Student: An aspartate sits among leucines and phenylalanines on a helical face of the N-terminal Ras-GEF domain of human Rap guanine nucleotide exchange factor 5. What suits such a site?

The target is: DRYVVVSGTPEKILEHLLNDLHLEEVQDKETETLLDDFLLTYTVFMTTDDLCQALLRHYSAKKYQGKEENSDVPRRKRKVLHLVSQWIALYKDWLPEDEHSKMFLKTIYRNVLDDVYEYPILEKELKEFQKILG

The starting nanobody is: EVQLVESGGGVVQPGGSLRLSCAASGFAFSKSSMYWYRQAAGIERELIASIWFSGPGAYVDSVKGRFTISRDNSENTMYLQMNSLRAEDTGLYYCAKLNSSWRRSPALNLNDLMVWGQGTLVTVSS

This is the structural model for those sequences.
């Protein structure tokens, strides 16, 4: 297949990446490479604030784009949280200490705490997030 | 063994066009993100365009609107169409992919984490 990539907004870029992320294959090297490629290069193409804003929008989204599995809202939330966890692990020396990123992390953590009541499947991601922020 | 071979470079006048190709082998191309870098004399290689394996991509501002990255997964080939070329586009152009074992390397800058082709020279001169 041949195609030309049109540069998109941070939200559109994340949409594509999150659709390709398959959580049941966490140990899959291709899944880790997808996240590594994005997380290592995004600052060349967008600001960290752009990424934070797009991540919050995707976390909170209730609408589903394209064909995906049933119960997609909690699955999307899990994908965003997985990406955030890898982002923190990669940049642990500065990301939690930057004031804008720190506030983003607090915001998403509070959202997860509120959401676990409605979506218990998020408990695993909450525990991983607590361990990283610990 | 990962191999990346660039071609299509040459000499062109300002305003002209060139199409670069990167032939890839030794890895699952259709599942890999790919990158174009360029290097002007005396300057570090700079990332100018990316194409992530599922389709989104990005360009730095200096080439946005003039360069188009694309891929043909059936031919294991990435392309860079360069239009409206300027003198400052002169340089050696490399395709790259992230080294699959980068996590075993000491922490280094992004360029140290890539697997590179040999480069193809683009000269834009009047």
């Amino acid at each position: 297949d041949r195609y030309v990539v049109v540069s998109g907004t941070p939200e559109k870029i994340l949409e594509h990446l999150l659709n390709d992320l398959h959580l049941e294959e966490v140990q899959d090297k291709e899944t880790e490479t997808l996240l590594d490629d994005f997380l290592l290069t995004y600052t060349v193409f967008m600001t960290t604030d752009d990424l934070c804003q797009a991540l919050l929008r995707h976390y909170s989204a209730k609408k589903y784009q394209g064909k995906e599995e049933n119960s997609d809202v909690p699955r999307r939330k899990r994908k965003v949280l997985h990406l955030v966890s890898q982002w923190i692990a990669l940049y642990k020396d500065w990301l939690p200490e930057d004031e804008h990123s720190k506030m983003f992390l607090k915001t998403i953590y509070r959202n997860v705490l509120d959401d676990v009541y409605e979506y218990p499947i998020l408990e695993k991601e909450l525990k991983e997030f607590q361990k990283i922020l610990g | 063994e990962v191999q990346l071979v660039e071609s299509g470079g040459g000499v062109v006048q300002p305003g002209g066009s060139l199409r670069l190709s990167c032939a890839a082998s030794g890895f699952a191309f259709s599942k890999s993100s790919m990158y174009w870098y360029r290097q002007a004399a005396g300057i570090e290689r700079e990332l100018i365009a990316s194409i992530w394996f599922s389709g989104p991509g990005a360009y730095v501002d200096s080439v946005k609107g003039r360069f188009t990255i694309s891929r043909d997964n059936s031919e294991n080939t990435m392309y860079l169409q360069m239009n409206s070329l300027r003198a400052e586009d002169t340089g050696l152009y490399y395709c790259a992919k992230l080294n699959s074992s980068w996590r075993r390397s000491p922490a280094l800058n992004l360029n140290d984490l890539m697997v590179w082709g040999q480069g193809t020279l683009v000269t834009v001169s009047s």

Tutor: We can compare variants, numbering each chain sequentially rather than by an antibody scheme. All structures and binding effects here are computed, not measured.

Student: What does Trp52Leu in the binder's CDR2 do?

Tutor: Predicted binding is much stronger, and this becomes the parent for the next step. Tryptophan lies against target Ile13, Leu17 and Phe38; leucine keeps Leu17 and reaches Leu34. Binder Pro56 and Val60 also gain contacts, so the smaller side chain may let its neighbours settle.

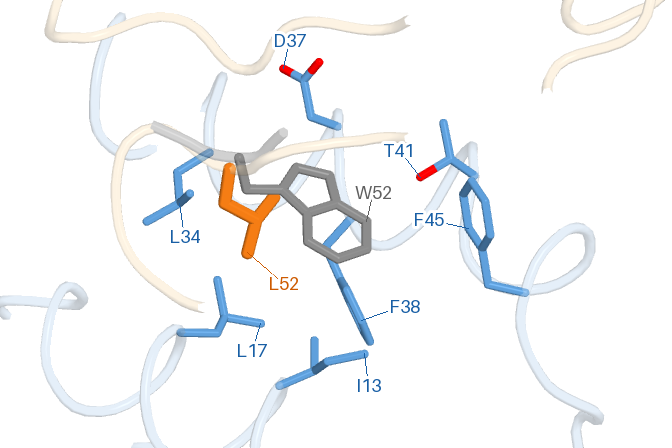
Trp52Leu, with the old side chain gray, the new one orange, and target residues including Leu17 and Leu34 blue. Throughout, dashed lines are the polar contacts of just the one model drawn; the text counts only contacts that most of the models share.

Student: And Gly55Tyr and Ala58Trp in CDR2, with Trp102Met in CDR3?

Tutor: They come out far behind in the prediction. Tyr55 adds hydrogen bonds to target His16, Leu17 and Asp20, and Trp58 reaches target Val44. But Met102 loses target Asp36 and Leu40, and the binder shifts. No single substitution can be blamed.

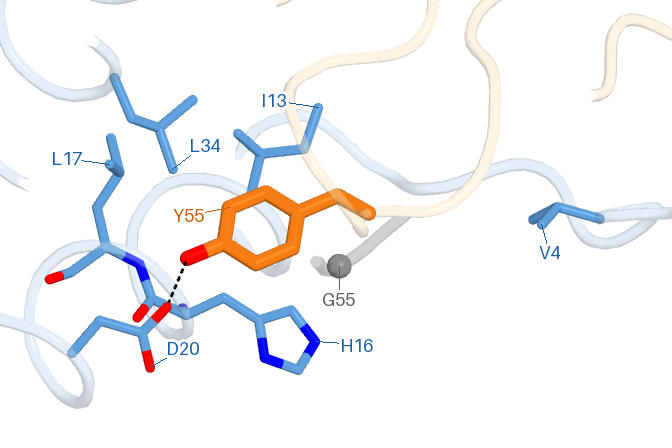
Gly55Tyr with target Ile13, His16, Leu17 and Asp20.

Student: What about Lys31Tyr in CDR1?

Tutor: Predicted affinity falls. Both side chains rest against target Glu30, but tyrosine lacks the positive charge that probably suits this acidic neighbour.

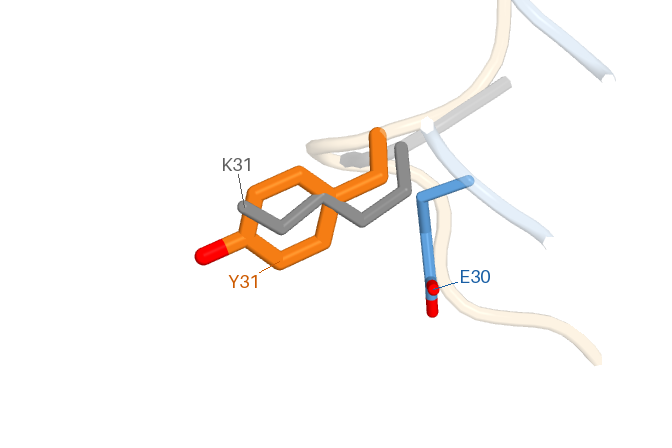
Lys31Tyr beside target Glu30.

Student: How does Gly57Phe in CDR2 fare?

Tutor: It is expected to hurt. Glycine makes backbone hydrogen bonds with target Val6 and Gly8. Phenylalanine trades them for packing against Ser7 and Gly8, and the binder moves. Glycine's small size may let the two backbones approach comfortably.

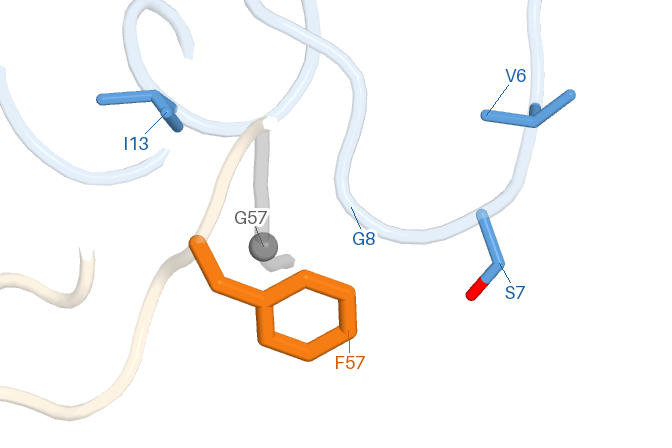
Gly57Phe with target Val6, Ser7 and Gly8.

Student: And Lys31Arg?

Tutor: Predicted affinity rises, and the substitution joins Leu52 in the parent. Arginine keeps the contact with target Glu30 and adds a salt bridge. Its broad charged tip plausibly meets the carboxylate more readily than lysine's amine does.

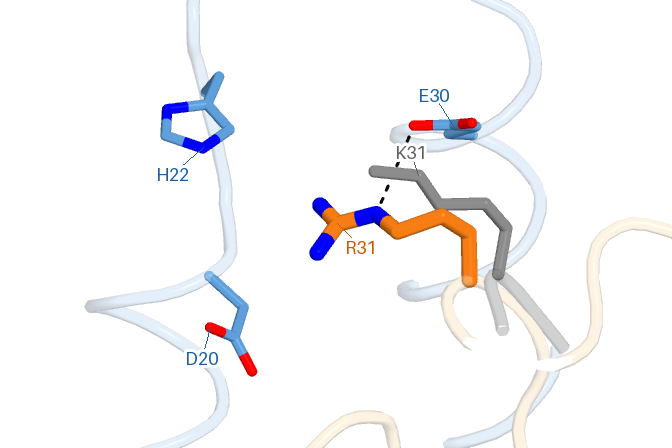
Lys31Arg with target Asp20, His22 and Glu30.

Student: What happens with Tyr59Val in CDR2?

Tutor: Predicted binding is weaker. Tyrosine leans on Ser7 in a target loop, whereas valine only grazes target Phe45, and the binder repositions. Valine seems too short to replace the ring.

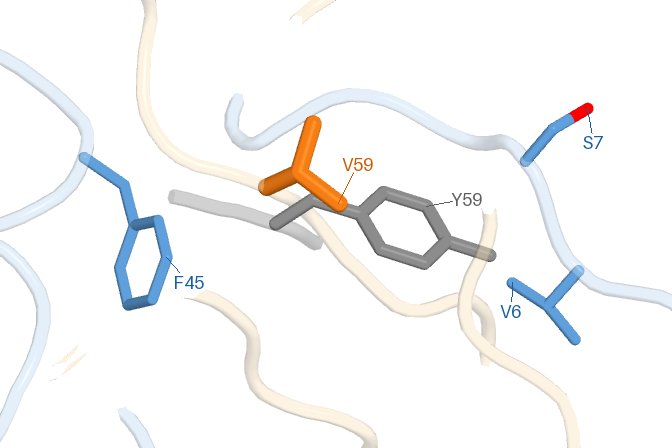
Tyr59Val with target Val6, Ser7 and Phe45.

Student: Suppose Tyr35Gln in CDR1 comes with Gly55Thr and Tyr59Ile?

Tutor: That set is predicted to destabilize the complex greatly. Tyr35 hydrogen-bonds to target Asp37, the aspartate you mention, and touches Thr41; glutamine hardly reaches Asp37. In the shifted complex, Thr55 bonds to target Asp20 and Ile59 to the backbone of target Val6, apparently without compensating. Their separate effects are unknown.

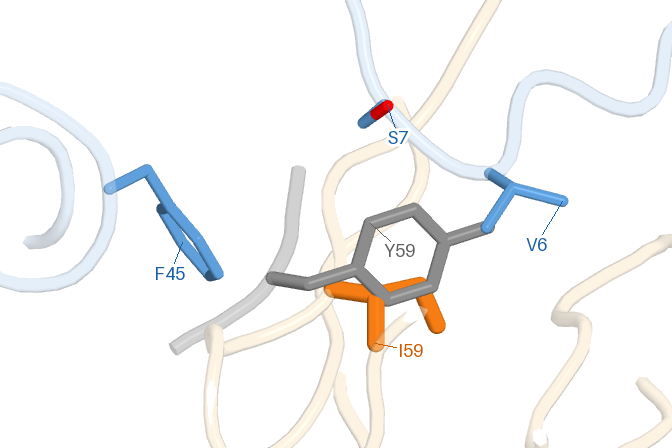
Tyr59Ile with target Val6, Ser7 and Phe45.

Student: What of Leu98Ile in CDR3?

Tutor: Predicted binding is about the same, so the parent stays. Isoleucine loses target Asp36 but still covers Asp37 and Leu40, which may suffice. Binder Tyr35 and Trp102 also lose their hydrogen bonds to those aspartates, suggesting that neither bond is indispensable.

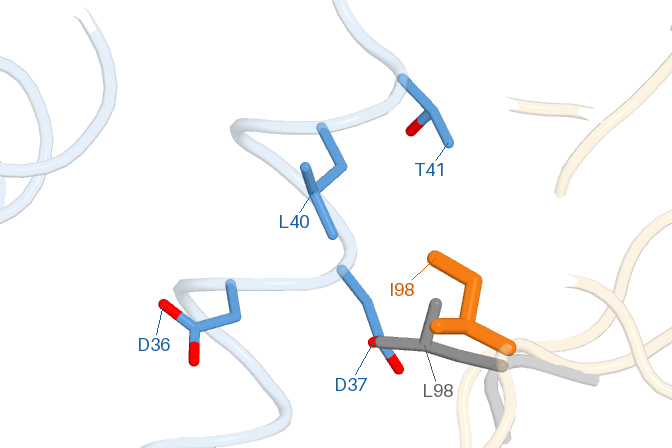
Leu98Ile with target Asp36, Asp37 and Leu40.

Student: How about Ser33Ala in CDR1, with Leu52Trp and Phe53Pro in CDR2?

Tutor: This comes out ahead in the prediction, and all three pass into the parent. Ala33 keeps serine's contact with target Asp37. Pro53 retains target Leu34 but gives up Asp20. The binder resettles, and Trp52 spans target Ile13, Leu17, Leu34, Asp37 and Phe38, a broader patch than at the start. Since removing this tryptophan is favored in the first step, its value probably depends on its surroundings. Smaller neighbours may make room for it, though this step cannot apportion credit.

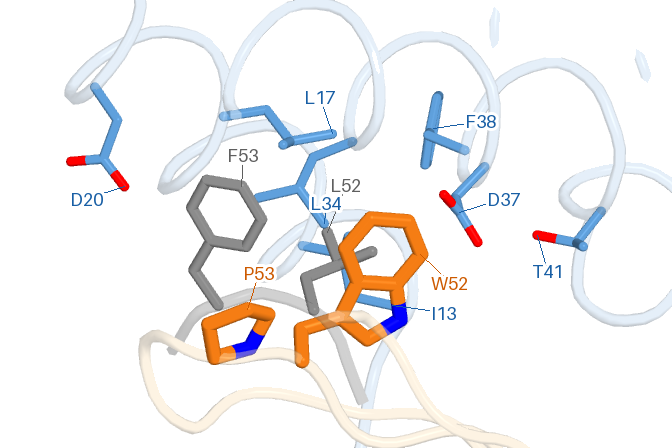
Leu52Trp and Phe53Pro with target Ile13, Leu17, Leu34 and Phe38.

Student: And Arg31Ala, Pro53Ile and Gly57Ile together?

Tutor: Predicted affinity falls sharply. The parent uses these positions for a salt bridge to target Glu30, packing on Leu34 and a backbone bond to Thr9. Alanine cannot form that bridge, but the variant cannot be placed reliably, so its contacts offer no explanation.

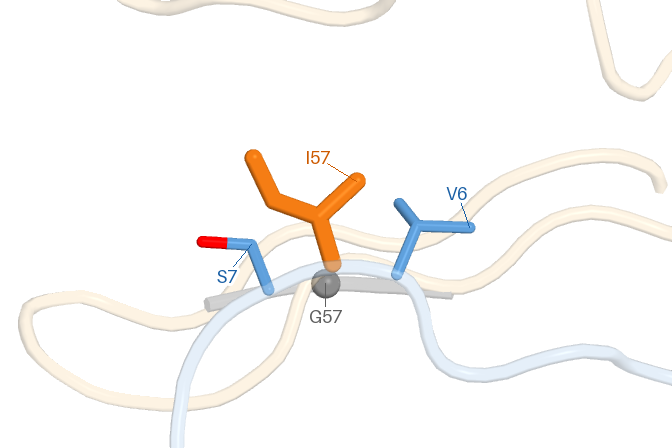
Gly57Ile near target Val6 and Ser7, with the old binder laid onto the new pose.

Student: What do Tyr35Arg, Tyr59Ser and CDR3's Leu110Ser do?

Tutor: They are expected to hurt badly. Arg35 forms a salt bridge with target Asp37, but Ser59 loses tyrosine's hold on target Val5, Ser7 and Gly8, while Ser110 lets go of target Leu40 and Thr41. The binder shifts, and framework Leu47 loses contacts too. The lost packing probably outweighs the new charge pairing.

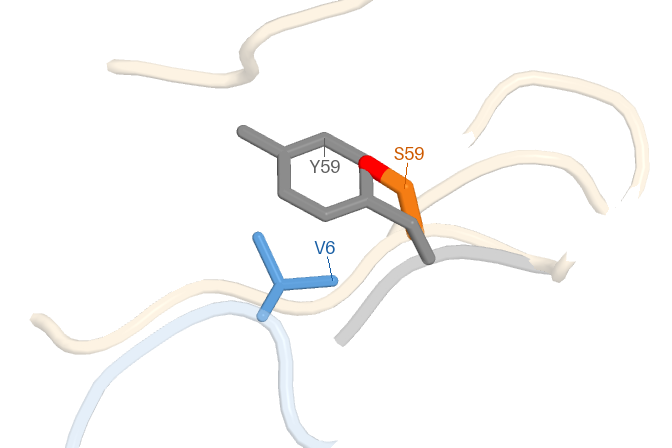
Tyr59Ser near target Val6, with the old binder superimposed on the new pose.

Student: What about Ser54Glu in CDR2?

Tutor: It is predicted to destabilize the complex. Serine hydrogen-bonds to target His16. Glutamate still touches that histidine but loses the bond and brings its negative charge near target Asp20, which likely repels it.

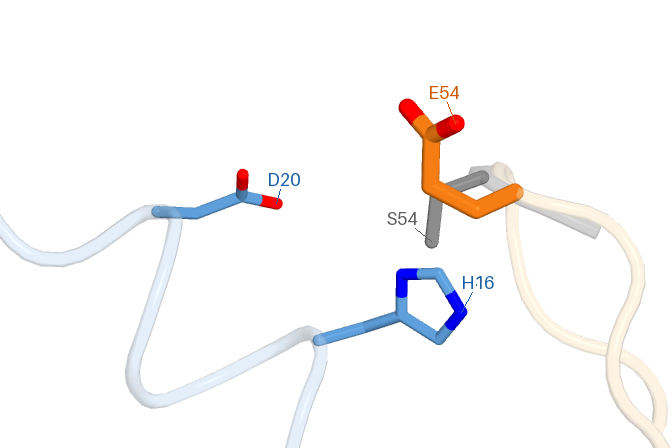
Ser54Glu with target His16 and Asp20.

Student: And Gly57Leu, Tyr59Trp and Trp102Met?

Tutor: Together they come out behind in the prediction. Leu57 gains packing on target Pro10, Ile13 and Phe45, and both it and Trp59 make backbone bonds at new places along the target's N-terminal stretch. However, the binder moves, and Met102 keeps no steady contact where tryptophan covers target Asp36, Leu40 and Leu90. Gains at one edge may be costing contacts at the other.

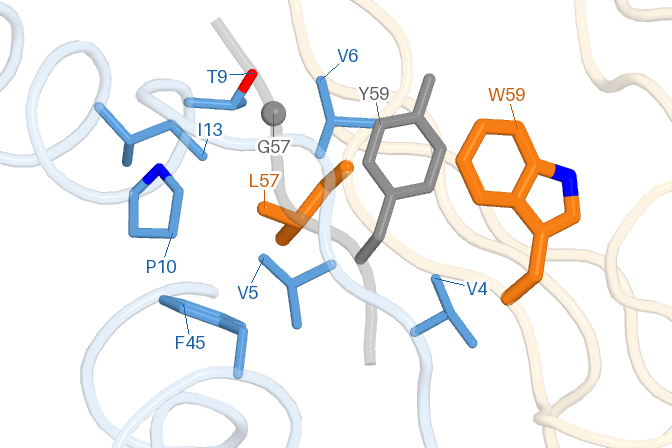
Gly57Leu and Tyr59Trp with target Val4, Val6, Pro10 and Ile13.

Student: What does Tyr59Gln do alone?

Tutor: Predicted binding weakens. Tyrosine bonds to the backbone of target Val5 and lies along Val5, Ser7 and Gly8; glutamine merely brushes Val6 and Phe45. A flexible polar group appears to be a poor stand-in for the ring.

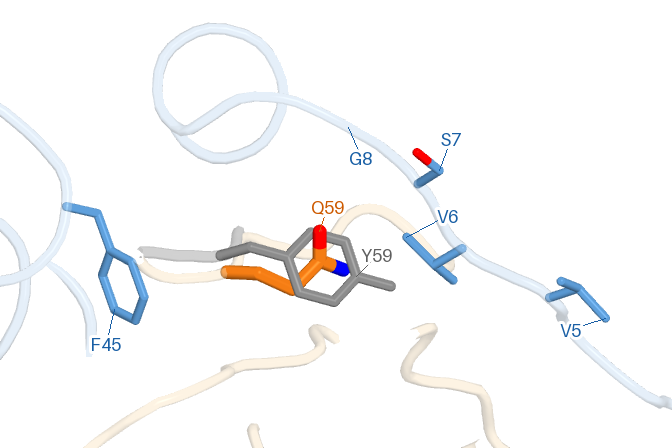
Tyr59Gln with target Val5, Val6, Ser7 and Gly8.

Student: And Leu98Ile on the current parent?

Tutor: Predicted affinity is essentially unchanged, and leucine stays. Again isoleucine drops target Asp36 while keeping Asp37 and Leu40, so either shape seems acceptable.

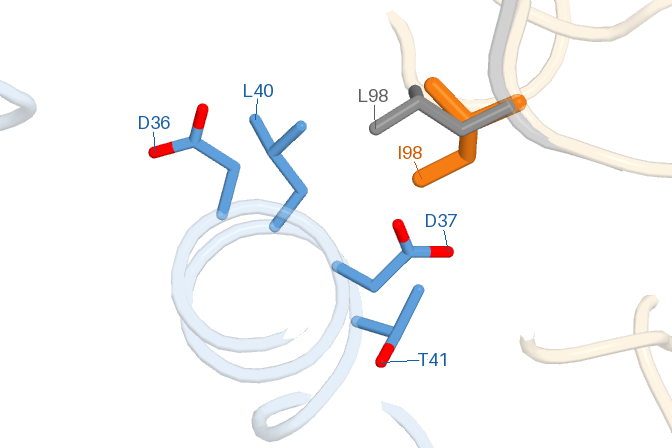
Leu98Ile with target Asp36, Asp37, Leu40 and Thr41.

Student: Which design is best overall?

Tutor: The one carrying Lys31Arg, Ser33Ala and Phe53Pro, with tryptophan back at position 52. Its predicted binding is much stronger than the start's, and its interface is modelled with confidence.

Its sequence is: EVQLVESGGGVVQPGGSLRLSCAASGFAFSRSAMYWYRQAAGIERELIASIWPSGPGAYVDSVKGRFTISRDNSENTMYLQMNSLRAEDTGLYYCAKLNSSWRRSPALNLNDLMVWGQGTLVTVSS

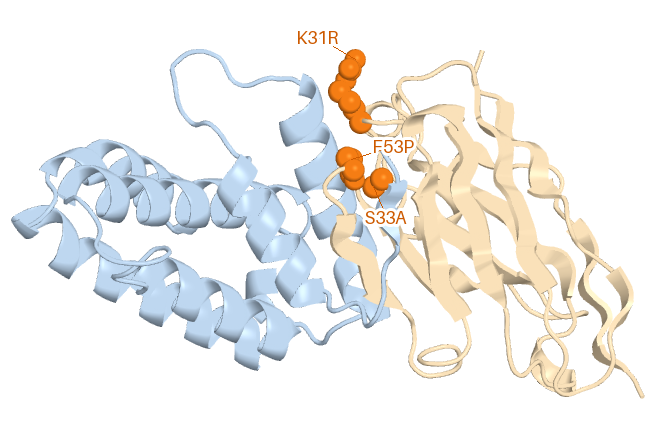
The whole complex, with the target pale blue, the binder pale orange, and side chains differing from the start as orange spheres.

Student: So what does this target want from a binder?

Tutor: The predictions favor hydrophobic cover over its helices. Binder Trp52, in the company of Ala33 and Pro53, covers the patch around target Leu17 and Phe38, although leucine is preferred alongside Ser33 and Phe53. Binder Leu47 meets target Phe45, while Trp102, Leu110 and either leucine or isoleucine at 98 gather around target Leu40.

They also favor matched polar partners: binder Arg31 for target Glu30, Tyr35 for Asp37, and Ser54 for His16. Binder Gly57 and Tyr59 follow the target's N-terminal loop. Binder Arg103 pairs with target Asp36, and framework residues 69 to 73 line the target's first residues, though no step tests these.

The predictions argue against negative charge near target Asp20, losing the positive charge at binder position 31, adding bulk at 57, or shrinking Tyr59. They also disfavor combinations that replace Tyr35, Trp102 or Leu110, even when new contacts appear elsewhere.